# Antibody Variants Against Acylphosphatase

The target is acylphosphatase, and the binder is an antibody Fv with a heavy and a light chain.

Target sequence: MKKRLHVLVHGKVQGVNFRWATYEKALQLDLVGWVKNTPDRKVEAIFEGEEEDLEEMLKFVKAGPPASRVRAVGEEFSEPLNKFRDFVIDY

Starting antibody: VH: EVQLVESGGGLVKPGGSLKLSCAASGFTFSKYTMSWVRQSPEKRLEWVATILRNPSLTYYPDSVKGRFTISRDNAKNTLYLQMSSLRSDDTAIYYCTRVNLNKFALDYWGQGTILTVSS VL: DIVVTQSPKFMSTSAGDRVSITCKARQDIRHYLNWYQQKPGQSPKLLIYRASTRNTGVPDRFTGSGSGTDFTLTISSVQSEDVADYFCQQQMGLRMTFGAGTKLELK

A model of the two together, with the target as the first chain:
């Protein structure tokens, strides 16, 4: 069942390859959407795809790449908006 | 052993249509992103289509967008390329390729099937 | 789509020589640059991926290097079986582009 996942990642999460690690994982999971750094030193992302793949993405985001230190993840599941065709790093 | 076997190439007139097939074996086809890449008589390589595990997610360069359609039948382990409004510069060898999203590369290529567009 | 420019177009060398082929991307593609080898009458084969990692079974005389925009394939001691066309390819995602190719011949 297709869903939407919105995350806001707190911690040592910028400058640690977080966006690129998320990009690769999203492509591996057939997810569309985006990931970006926020001005207040967080990482924000939107993913749309199968609920099982979104749960795997959420586990990935909570762990973070090796150089990161994830303190908290705001997460929200919702119905897909179906606006995305690919997954991009939004700068 | 991973194998990709293309078929369906031939000689068509400009403006014509042709559908290529690629039979896949030696791996779980439904779990892989797949692509078509063509090689011109001048040996230039050009990517022409990608399809994800979700068959509704497809991508094309501008050179073929609107004329070519990639599709897949996961039950038959088969990748397709439907081509229409063919032009002489579509003449090429067409390769079925497997996309490896851990390597970010095309890790297996078929032998190719030849399309010739000529009057 | 991201243009990659490959040079030289042709290379004629002697067995045992060291040769280098370059690939330049018009924008930063990090390490998402691959090299393929196509021997006469064959389809392309993946040689190097992620700029510098040899694919399974590739001899260690083949070395990939570079990141960002400038990439090099080096063959440290050319063998007769290395006569082929070589192509670089960027693949930052699901869309990809290829260099024009380099034909390697032995004198």
């Amino acid at each position: 069942m297709k869903k939407r996942l919105h995350v806001l990642v707190h911690g040592k999460v910028q400058g640690v390859n977080f966006r690129w690690a998320t990009y690769e994982k999203a492509l591996q999971l057939d997810l569309v959407g985006w990931v970006k750094n926020t001005p207040d030193r967080k990482v924000e992302a939107i993913f749309e795809g199968e609920e099982e793949d979104l749960e795997e993405m959420l586990k990935f985001v909570k762990a973070g790449p090796p150089a990161s230190r994830v303190r908290a993840v705001g997460e929200e599941f919702s119905e897909p908006l179906n606006k995305f065709r690919d997954f991009v790093i939004d700068y | 052993e991973v194998q990709l076997v293309e078929s369906g190439g031939g000689l068509v007139k400009p403006g014509g249509s042709l559908k290529l097939s690629c039979a896949a074996s030696g791996f779980t086809f439904s779990k892989y992103t797949m692509s078509w890449v063509r090689q011109s008589p001048e040996k230039r390589l050009e990517w022409v289509a990608t399809i994800l595990r979700n068959p509704s997610l497809t991508y094309y360069p501008d050179s073929v967008k609107g004329r070519f359609t990639i599709s897949r039948d996961n039950a038959k382990n088969t990748l397709y390329l439907q081509m229409s409004s063919l032009r002489s510069d579509d003449t090429a060898i067409y390769y079925c390729t497997r996309v490896n999203l851990n390597k970010f590369a095309l890790d297996y290529w078929g032998q190719g099937t030849i399309l010739t567009v000529s009057s | 789509d991201i243009v990659v420019t490959q040079s030289p177009k042709f290379m004629s060398t002697s067995a045992g020589d060291r040769v280098s082929i370059t690939c330049k991307a018009r924008q930063d593609i990090r390490h998402y640059l691959n090299w393929y080898q196509q021997k006469p009458g064959q389809s392309p084969k993946l040689l190097i991926y992620r700029a510098s990692t040899r694919n399974t079974g590739v001899p260690d005389r083949f070395t990939g290097s570079g990141s960002g925009t400038d990439f090099t394939l080096t063959i440290s001691s050319v063998q007769s079986e290395d006569v082929a066309d070589y192509f670089c390819q960027q693949q930052m995602g699901l869309r990809m582009t290829f260099g024009a190719g380099t034909k390697l011949e032995l004198k």

Structures and binding outcomes alike were computed from modeled complexes of target and binder, not measured. Residues are numbered sequentially along each chain.

## Heavy L52D/L101I

The first variant joined two heavy-chain edits, L52D in CDR-H2 and L101I in CDR-H3. It underperformed the starting design in silico by a wide margin, so the starting design remained the running best. L52 had lain against target D30, while L101 had packed against target Q28 and hydrogen-bonded to it through its backbone. The model found no reliable placement for the variant, so its new contacts cannot be read. One likely problem is charge: D52 would put a negative side chain near the negative D30. The share due to L101I is unknown.

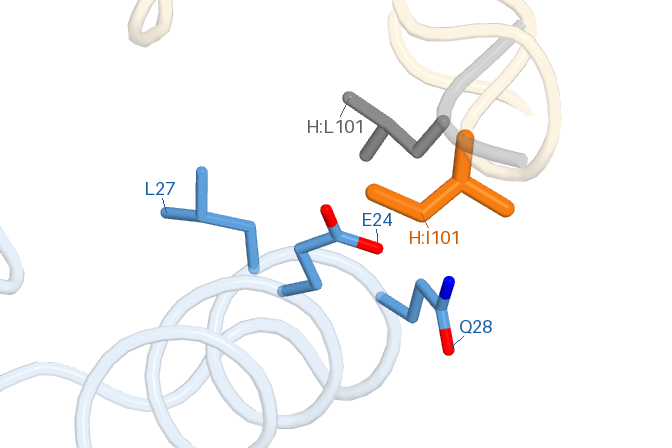
Close-up of heavy L101I laid onto the earlier design's pose, with the old side chain in gray, the new one in orange and target residues E24, L27 and Q28 in blue. Throughout, dashed lines are the polar contacts of just the one model drawn; the text follows the consensus of the predictions, so the two can differ.

## Heavy L101P

This variant changed only L101, the CDR-H3 residue touching target Q28. It was computed to be strongly unfavorable, and the running best stayed as it was. L101 had offered both a hydrophobic side chain and a backbone hydrogen bond to Q28. With P101, the antibody's position on the target could not be predicted with confidence. Proline restricts the backbone, which may have disturbed a loop that binds partly through its backbone.

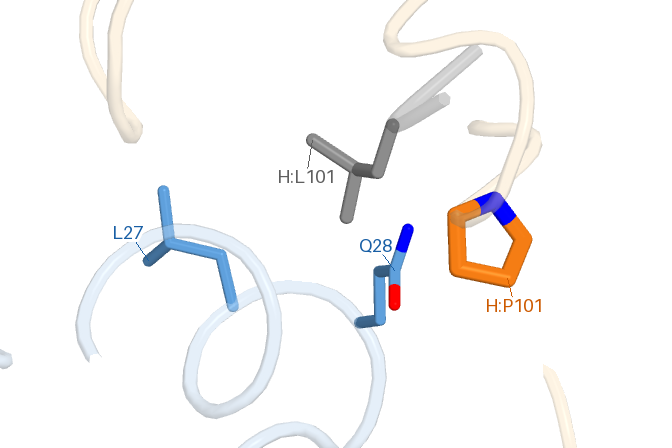
Close-up of heavy L101P with target residues L27 and Q28.

## Light T53S/L94P

Here both edits were in the light chain: T53S in CDR-L2 and L94P in CDR-L3. The variant underperformed in silico, again by a large margin, and was not carried forward. T53 had no lasting contact with the target, whereas L94 rested against target L27, one hydrophobic side chain against another. The predicted complex was too uncertain to show what replaced that contact. The stiffer proline may have suited the CDR-L3 loop poorly, but the two edits were not tested apart.

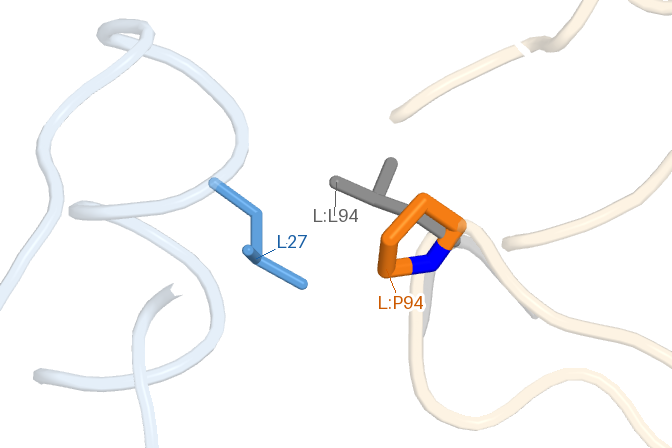
Close-up of light L94P laid onto the earlier design's pose, with target residue L27.

## Heavy N102E / light M92I

This variant paired N102E in CDR-H3 with M92I in CDR-L3. It outperformed the starting design in silico and became the running best, carrying E102 and I92 forward. N102 had hydrogen-bonded to target Q28, and E102 kept only a marginal contact there. I92 preserved what M92 had done, packing against target W20 and making a backbone hydrogen bond to target Y23. On paper the interface lost a bond, so the contacts do not explain the gain, nor do they show which edit produced it.

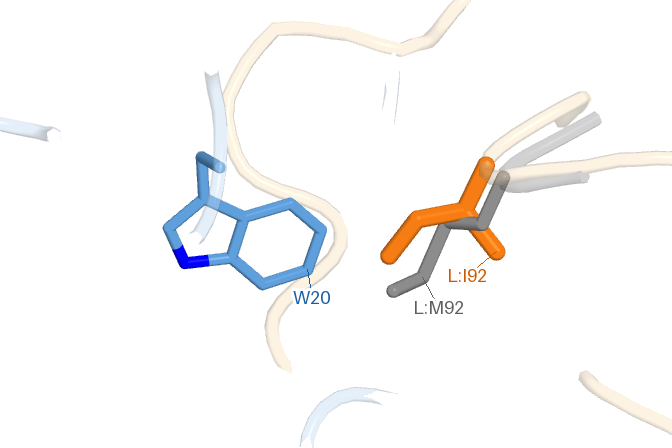
Close-up of light M92I with target residue W20.

## Heavy L57P / light L94Y

Two hydrophobic residues were replaced together, L57 in CDR-H2 by proline and L94 in CDR-L3 by tyrosine. The variant was computed to be unfavorable, and the running best was unchanged. Y94 stayed against target L27 and added a side-chain hydrogen bond to that residue's backbone. P57, however, lost the contact L57 had made with target V32, and heavy R53 lost its hydrogen bond to the backbone of target L29. The losses on the heavy side probably outweighed the new bond, though the pairing leaves each edit's share open.

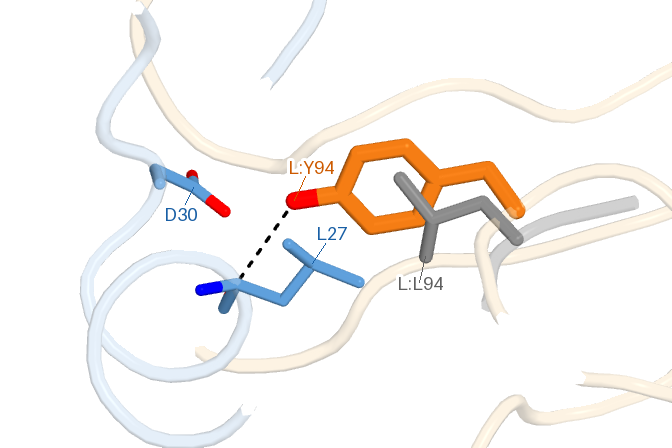
Close-up of light L94Y with target residues L27 and D30.

## Light H31S

This single edit replaced H31, a CDR-L1 residue at the margin of the interface, with the smaller serine. The variant underperformed the running best in silico by a large margin and was set aside. H31 had made only slight contact with target E24, and S31 had no steady contact at all. Elsewhere, heavy Y59 gained packing against target D86. So small a change in contacts does not account for so large a predicted loss.

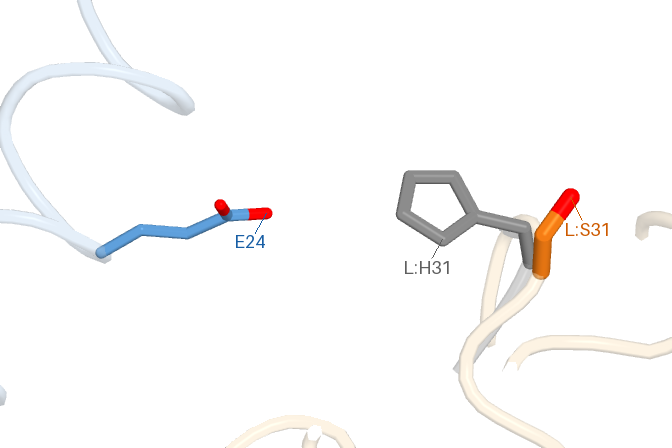
Close-up of light H31S with target residue E24.

## Heavy L57Q / light L94M

Positions 57 and 94 were edited together once more, this time to glutamine and methionine. The variant was computed to be far less favorable than the running best, which stayed in place. L57 had covered target V32, and L94 had covered target L27. No dependable pose emerged, so the fate of those contacts is unknown. Q57 would set a polar side chain against hydrophobic V32, a plausible drawback, but L94M could also have contributed.

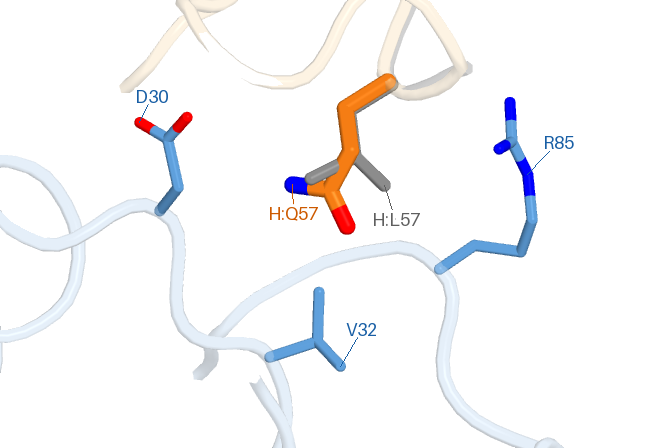
Close-up of heavy L57Q laid onto the earlier design's pose, with target residues D30, V32 and R85.

## Heavy L57A / light R30I

This variant shortened L57 in CDR-H2 to alanine and replaced R30 in CDR-L1 with isoleucine. In silico it fell far short of the running best, which was retained. L57 had packed against target V32. R30 had done two jobs, hydrogen-bonding to target N17 and lying against target W20. The model gave no trustworthy arrangement for the variant. Isoleucine's side chain cannot form hydrogen bonds, so the link to N17 was probably forfeited, but the smaller A57 may have hurt as well.

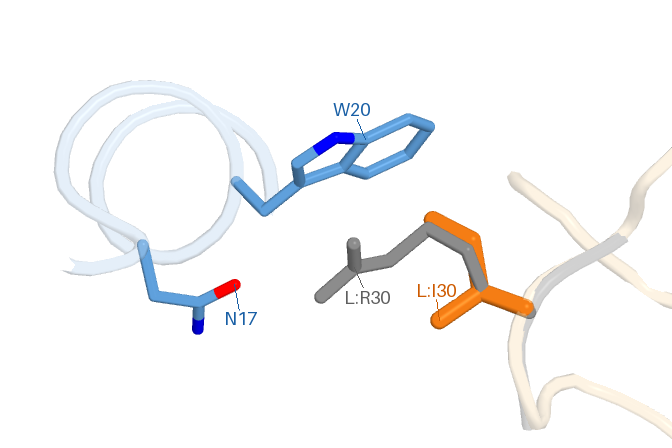
Close-up of light R30I laid onto the earlier design's pose, with target residues N17 and W20.

## Light Y32W

One aromatic residue replaced another in CDR-L1. The variant was computed to be strongly unfavorable, and Y32 was kept. Y32 had packed against target W20 and E24 and had also hydrogen-bonded to E24. With W32, the modeled complex lost its certainty, so no replacement contacts can be named. Tryptophan is larger than tyrosine and may not have fitted the same space. Aromatic character alone was evidently not enough for the model.

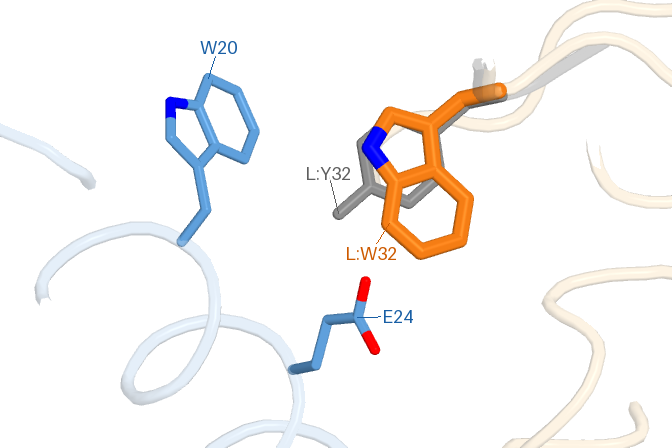
Close-up of light Y32W laid onto the earlier design's pose, with target residues W20 and E24.

## Heavy L52M

This edit returned to CDR-H2 position 52, exchanging one hydrophobic side chain for another. The variant outperformed the running best in silico and replaced it, so M52 was carried forward. L52 had touched target D30 alone, while M52 packed against both D30 and L27. Methionine's longer, flexible side chain probably helped it make the added hydrophobic contact.

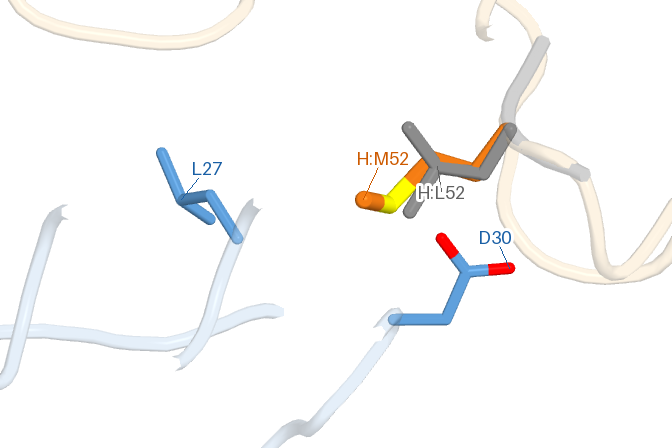
Close-up of heavy L52M with target residues L27 and D30.

## Heavy M34L

The edit lay in CDR-H1, at a residue with no steady contact with the target. In silico the variant performed about the same as the running best, which was left unchanged. Neither M34 nor L34 touched the target, and both are hydrophobic and similar in size. A nearly neutral result is consistent with that.

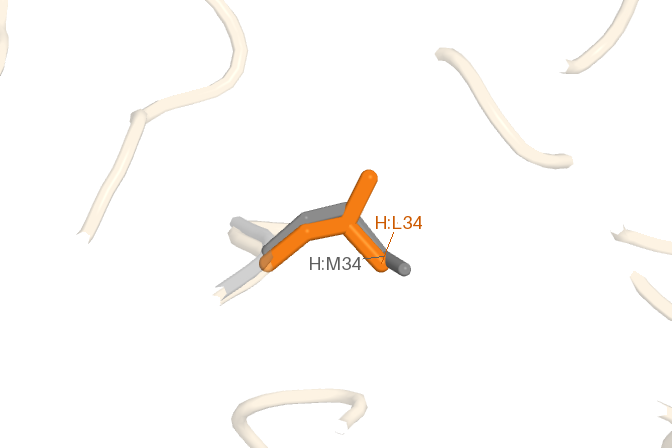
Close-up of heavy M34L, with no target residue close enough to be drawn.

## Heavy M52E

Position 52 was edited again, from methionine to glutamate. The variant was computed to be much less favorable than the running best, and M52 stayed. M52 had packed against target L27 and D30. The model could not place the E52 variant confidently. The likely reason is repulsion, since glutamate and D30 are both negative.

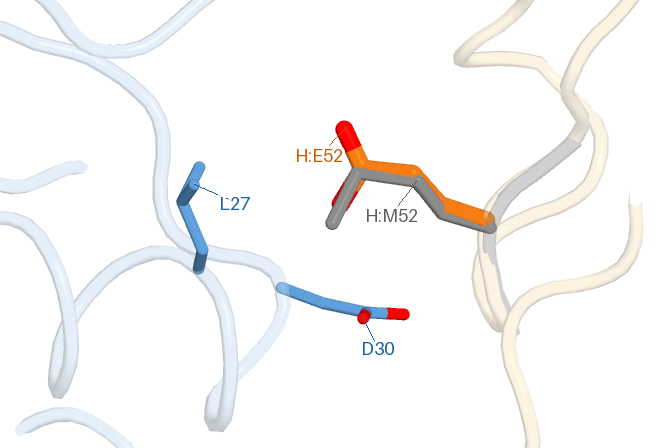
Close-up of heavy M52E laid onto the earlier design's pose, with target residues L27 and D30.

## Heavy M52R

The same residue was now changed to arginine, reversing the charge of the previous edit. This variant outperformed the running best in silico and took its place, with R52 carried forward. R52 gave up the packing against target L27 but stayed against D30, formed a salt bridge with it, and hydrogen-bonded to the backbone of target L31. Heavy L57 also gained contact with target R85, while heavy R53 lost its salt bridge with D30. The positive charge beside D30 probably accounts for much of the predicted gain.

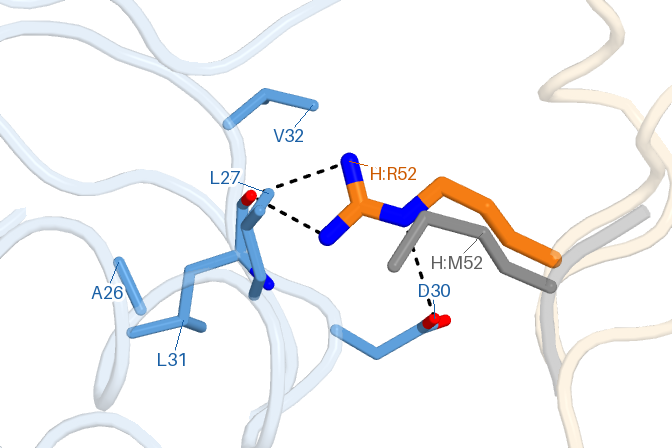
Close-up of heavy M52R with target residues A26, L27, D30, L31 and V32.

## Heavy T33E/T58E

This variant introduced two glutamates, E33 in CDR-H1 and E58 in CDR-H2. It underperformed in silico, and the running best was kept. T33 had lightly touched target D30, and E33 brought a like charge close to it. T58 had been only marginally in contact with target R85, and E58 made a backbone hydrogen bond there. Heavy R52 gained a salt bridge with target D86 but lost its packing against D30. Heavy R53 gained a hydrogen bond to the backbone of target Q28 but lost its backbone bond to D30 and its salt bridge with target D53. Repulsion between E33 and D30 may have driven the loss, although E58 cannot be excluded.

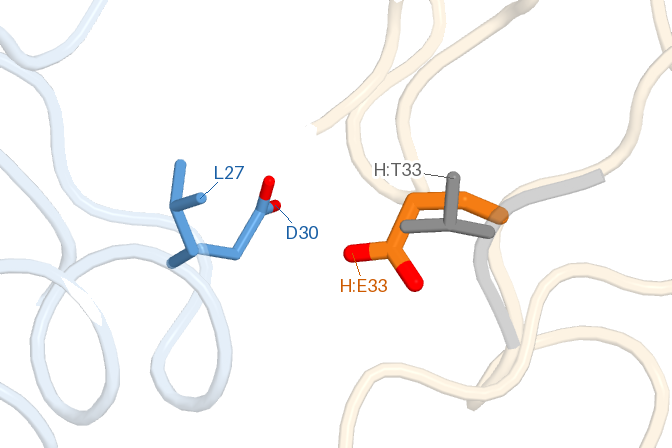
Close-up of heavy T33E with target residues L27 and D30.

## Heavy T33S

A milder edit at the same CDR-H1 position trimmed threonine to serine. The variant was computed to be about as favorable as the running best, which did not change. T33's light contact with target D30 disappeared. The two side chains are both small, polar and uncharged, and the lost contact was slight, which probably explains the small effect.

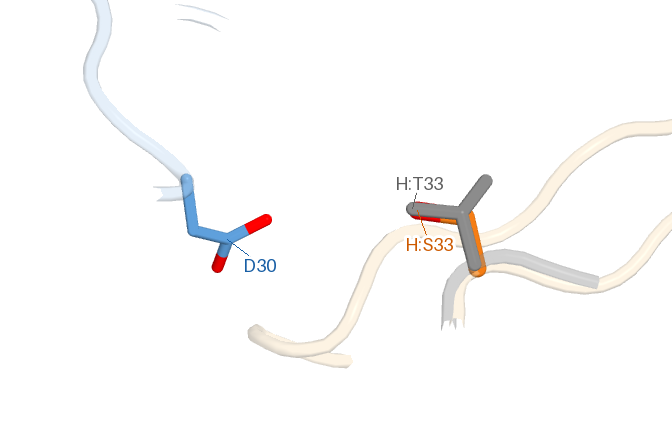
Close-up of heavy T33S with target residue D30.

## Heavy L101I

This edit, first seen alongside L52D, was now tried alone in CDR-H3. The variant underperformed the running best in silico, and L101 was retained. I101 kept the packing against target L27 and Q28 and the backbone hydrogen bond to Q28, while heavy E102 gained contact with Q28. The listed contacts therefore do not explain the loss. Isoleucine's different shape may have fitted less well.

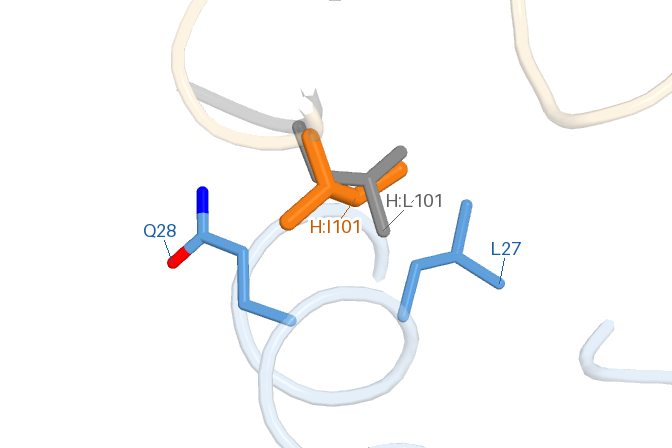
Close-up of heavy L101I with target residues L27 and Q28.

## Heavy R52M/E102N

The last variant restored two earlier residues, M52 in CDR-H2 and N102 in CDR-H3. It was computed to be less favorable than the running best, so R52 and E102 stayed. M52 regained packing against target L27 but lost the salt bridge with D30 and the bond to the backbone of L31. N102 recovered its hydrogen bond to target Q28, and heavy R53 regained its salt bridge with D30. Heavy L57 lost contact with target R85, and heavy Y59 with target D86. Losing the positive charge at 52 probably mattered, though the effect of E102N was not isolated.

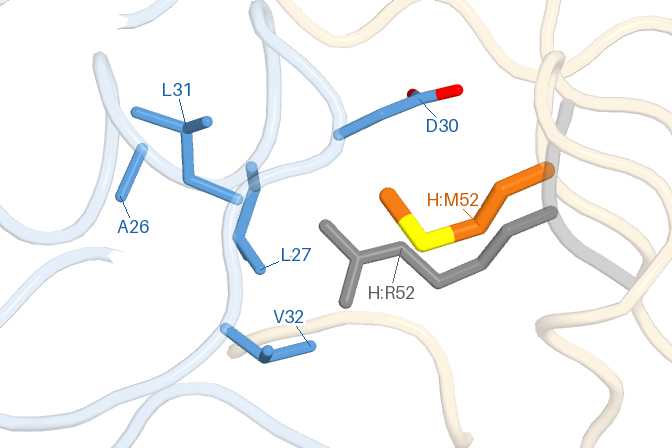
Close-up of heavy R52M with target residues A26, L27, D30, L31 and V32.

## The best design overall

The best prediction belonged to the variant carrying heavy R52, heavy E102 and light I92, which was computed to be far more favorable than the starting design.

Final antibody: VH: EVQLVESGGGLVKPGGSLKLSCAASGFTFSKYTMSWVRQSPEKRLEWVATIRRNPSLTYYPDSVKGRFTISRDNAKNTLYLQMSSLRSDDTAIYYCTRVNLEKFALDYWGQGTILTVSS VL: DIVVTQSPKFMSTSAGDRVSITCKARQDIRHYLNWYQQKPGQSPKLLIYRASTRNTGVPDRFTGSGSGTDFTLTISSVQSEDVADYFCQQQIGLRMTFGAGTKLELK

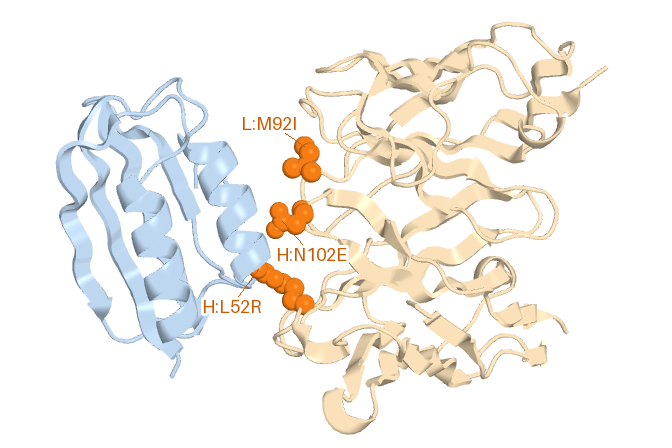
The whole final complex, with the target in pale blue, the binder in pale orange and the side chains that differ from the start as orange spheres.

## What this target wants from a binder

The predictions favor a positive side chain at heavy 52, facing target D30. Arginine outperformed methionine there, methionine outperformed leucine, and glutamate fared very badly. Aspartate also failed, though alongside another edit. Negative charge near D30 is best avoided, and the result for E33 points the same way, with the doubt that T58E came with it. Heavy R53 also met the acidic residues D30 and D53, but it was never edited.

At heavy 101, the predictions favor leucine, which serves target L27 and Q28. Isoleucine was worse and proline much worse. Heavy 57 and light 94 appear to want hydrophobic leucine against V32 and L27, but every edit there was paired with another, so this lesson is tentative.

On the light chain, Y32 is favored for its contacts with W20 and E24, and tryptophan was a poor substitute. R30 probably deserves keeping for N17 and W20, although its only test was a paired one. H31 should also be kept, for reasons the contacts do not reveal. Isoleucine at light 92 and glutamate at heavy 102 arrived together in a better design, so their separate value remains open. Heavy 33 tolerated serine and heavy 34 tolerated leucine, which suggests that small, conservative edits at those two positions matter little.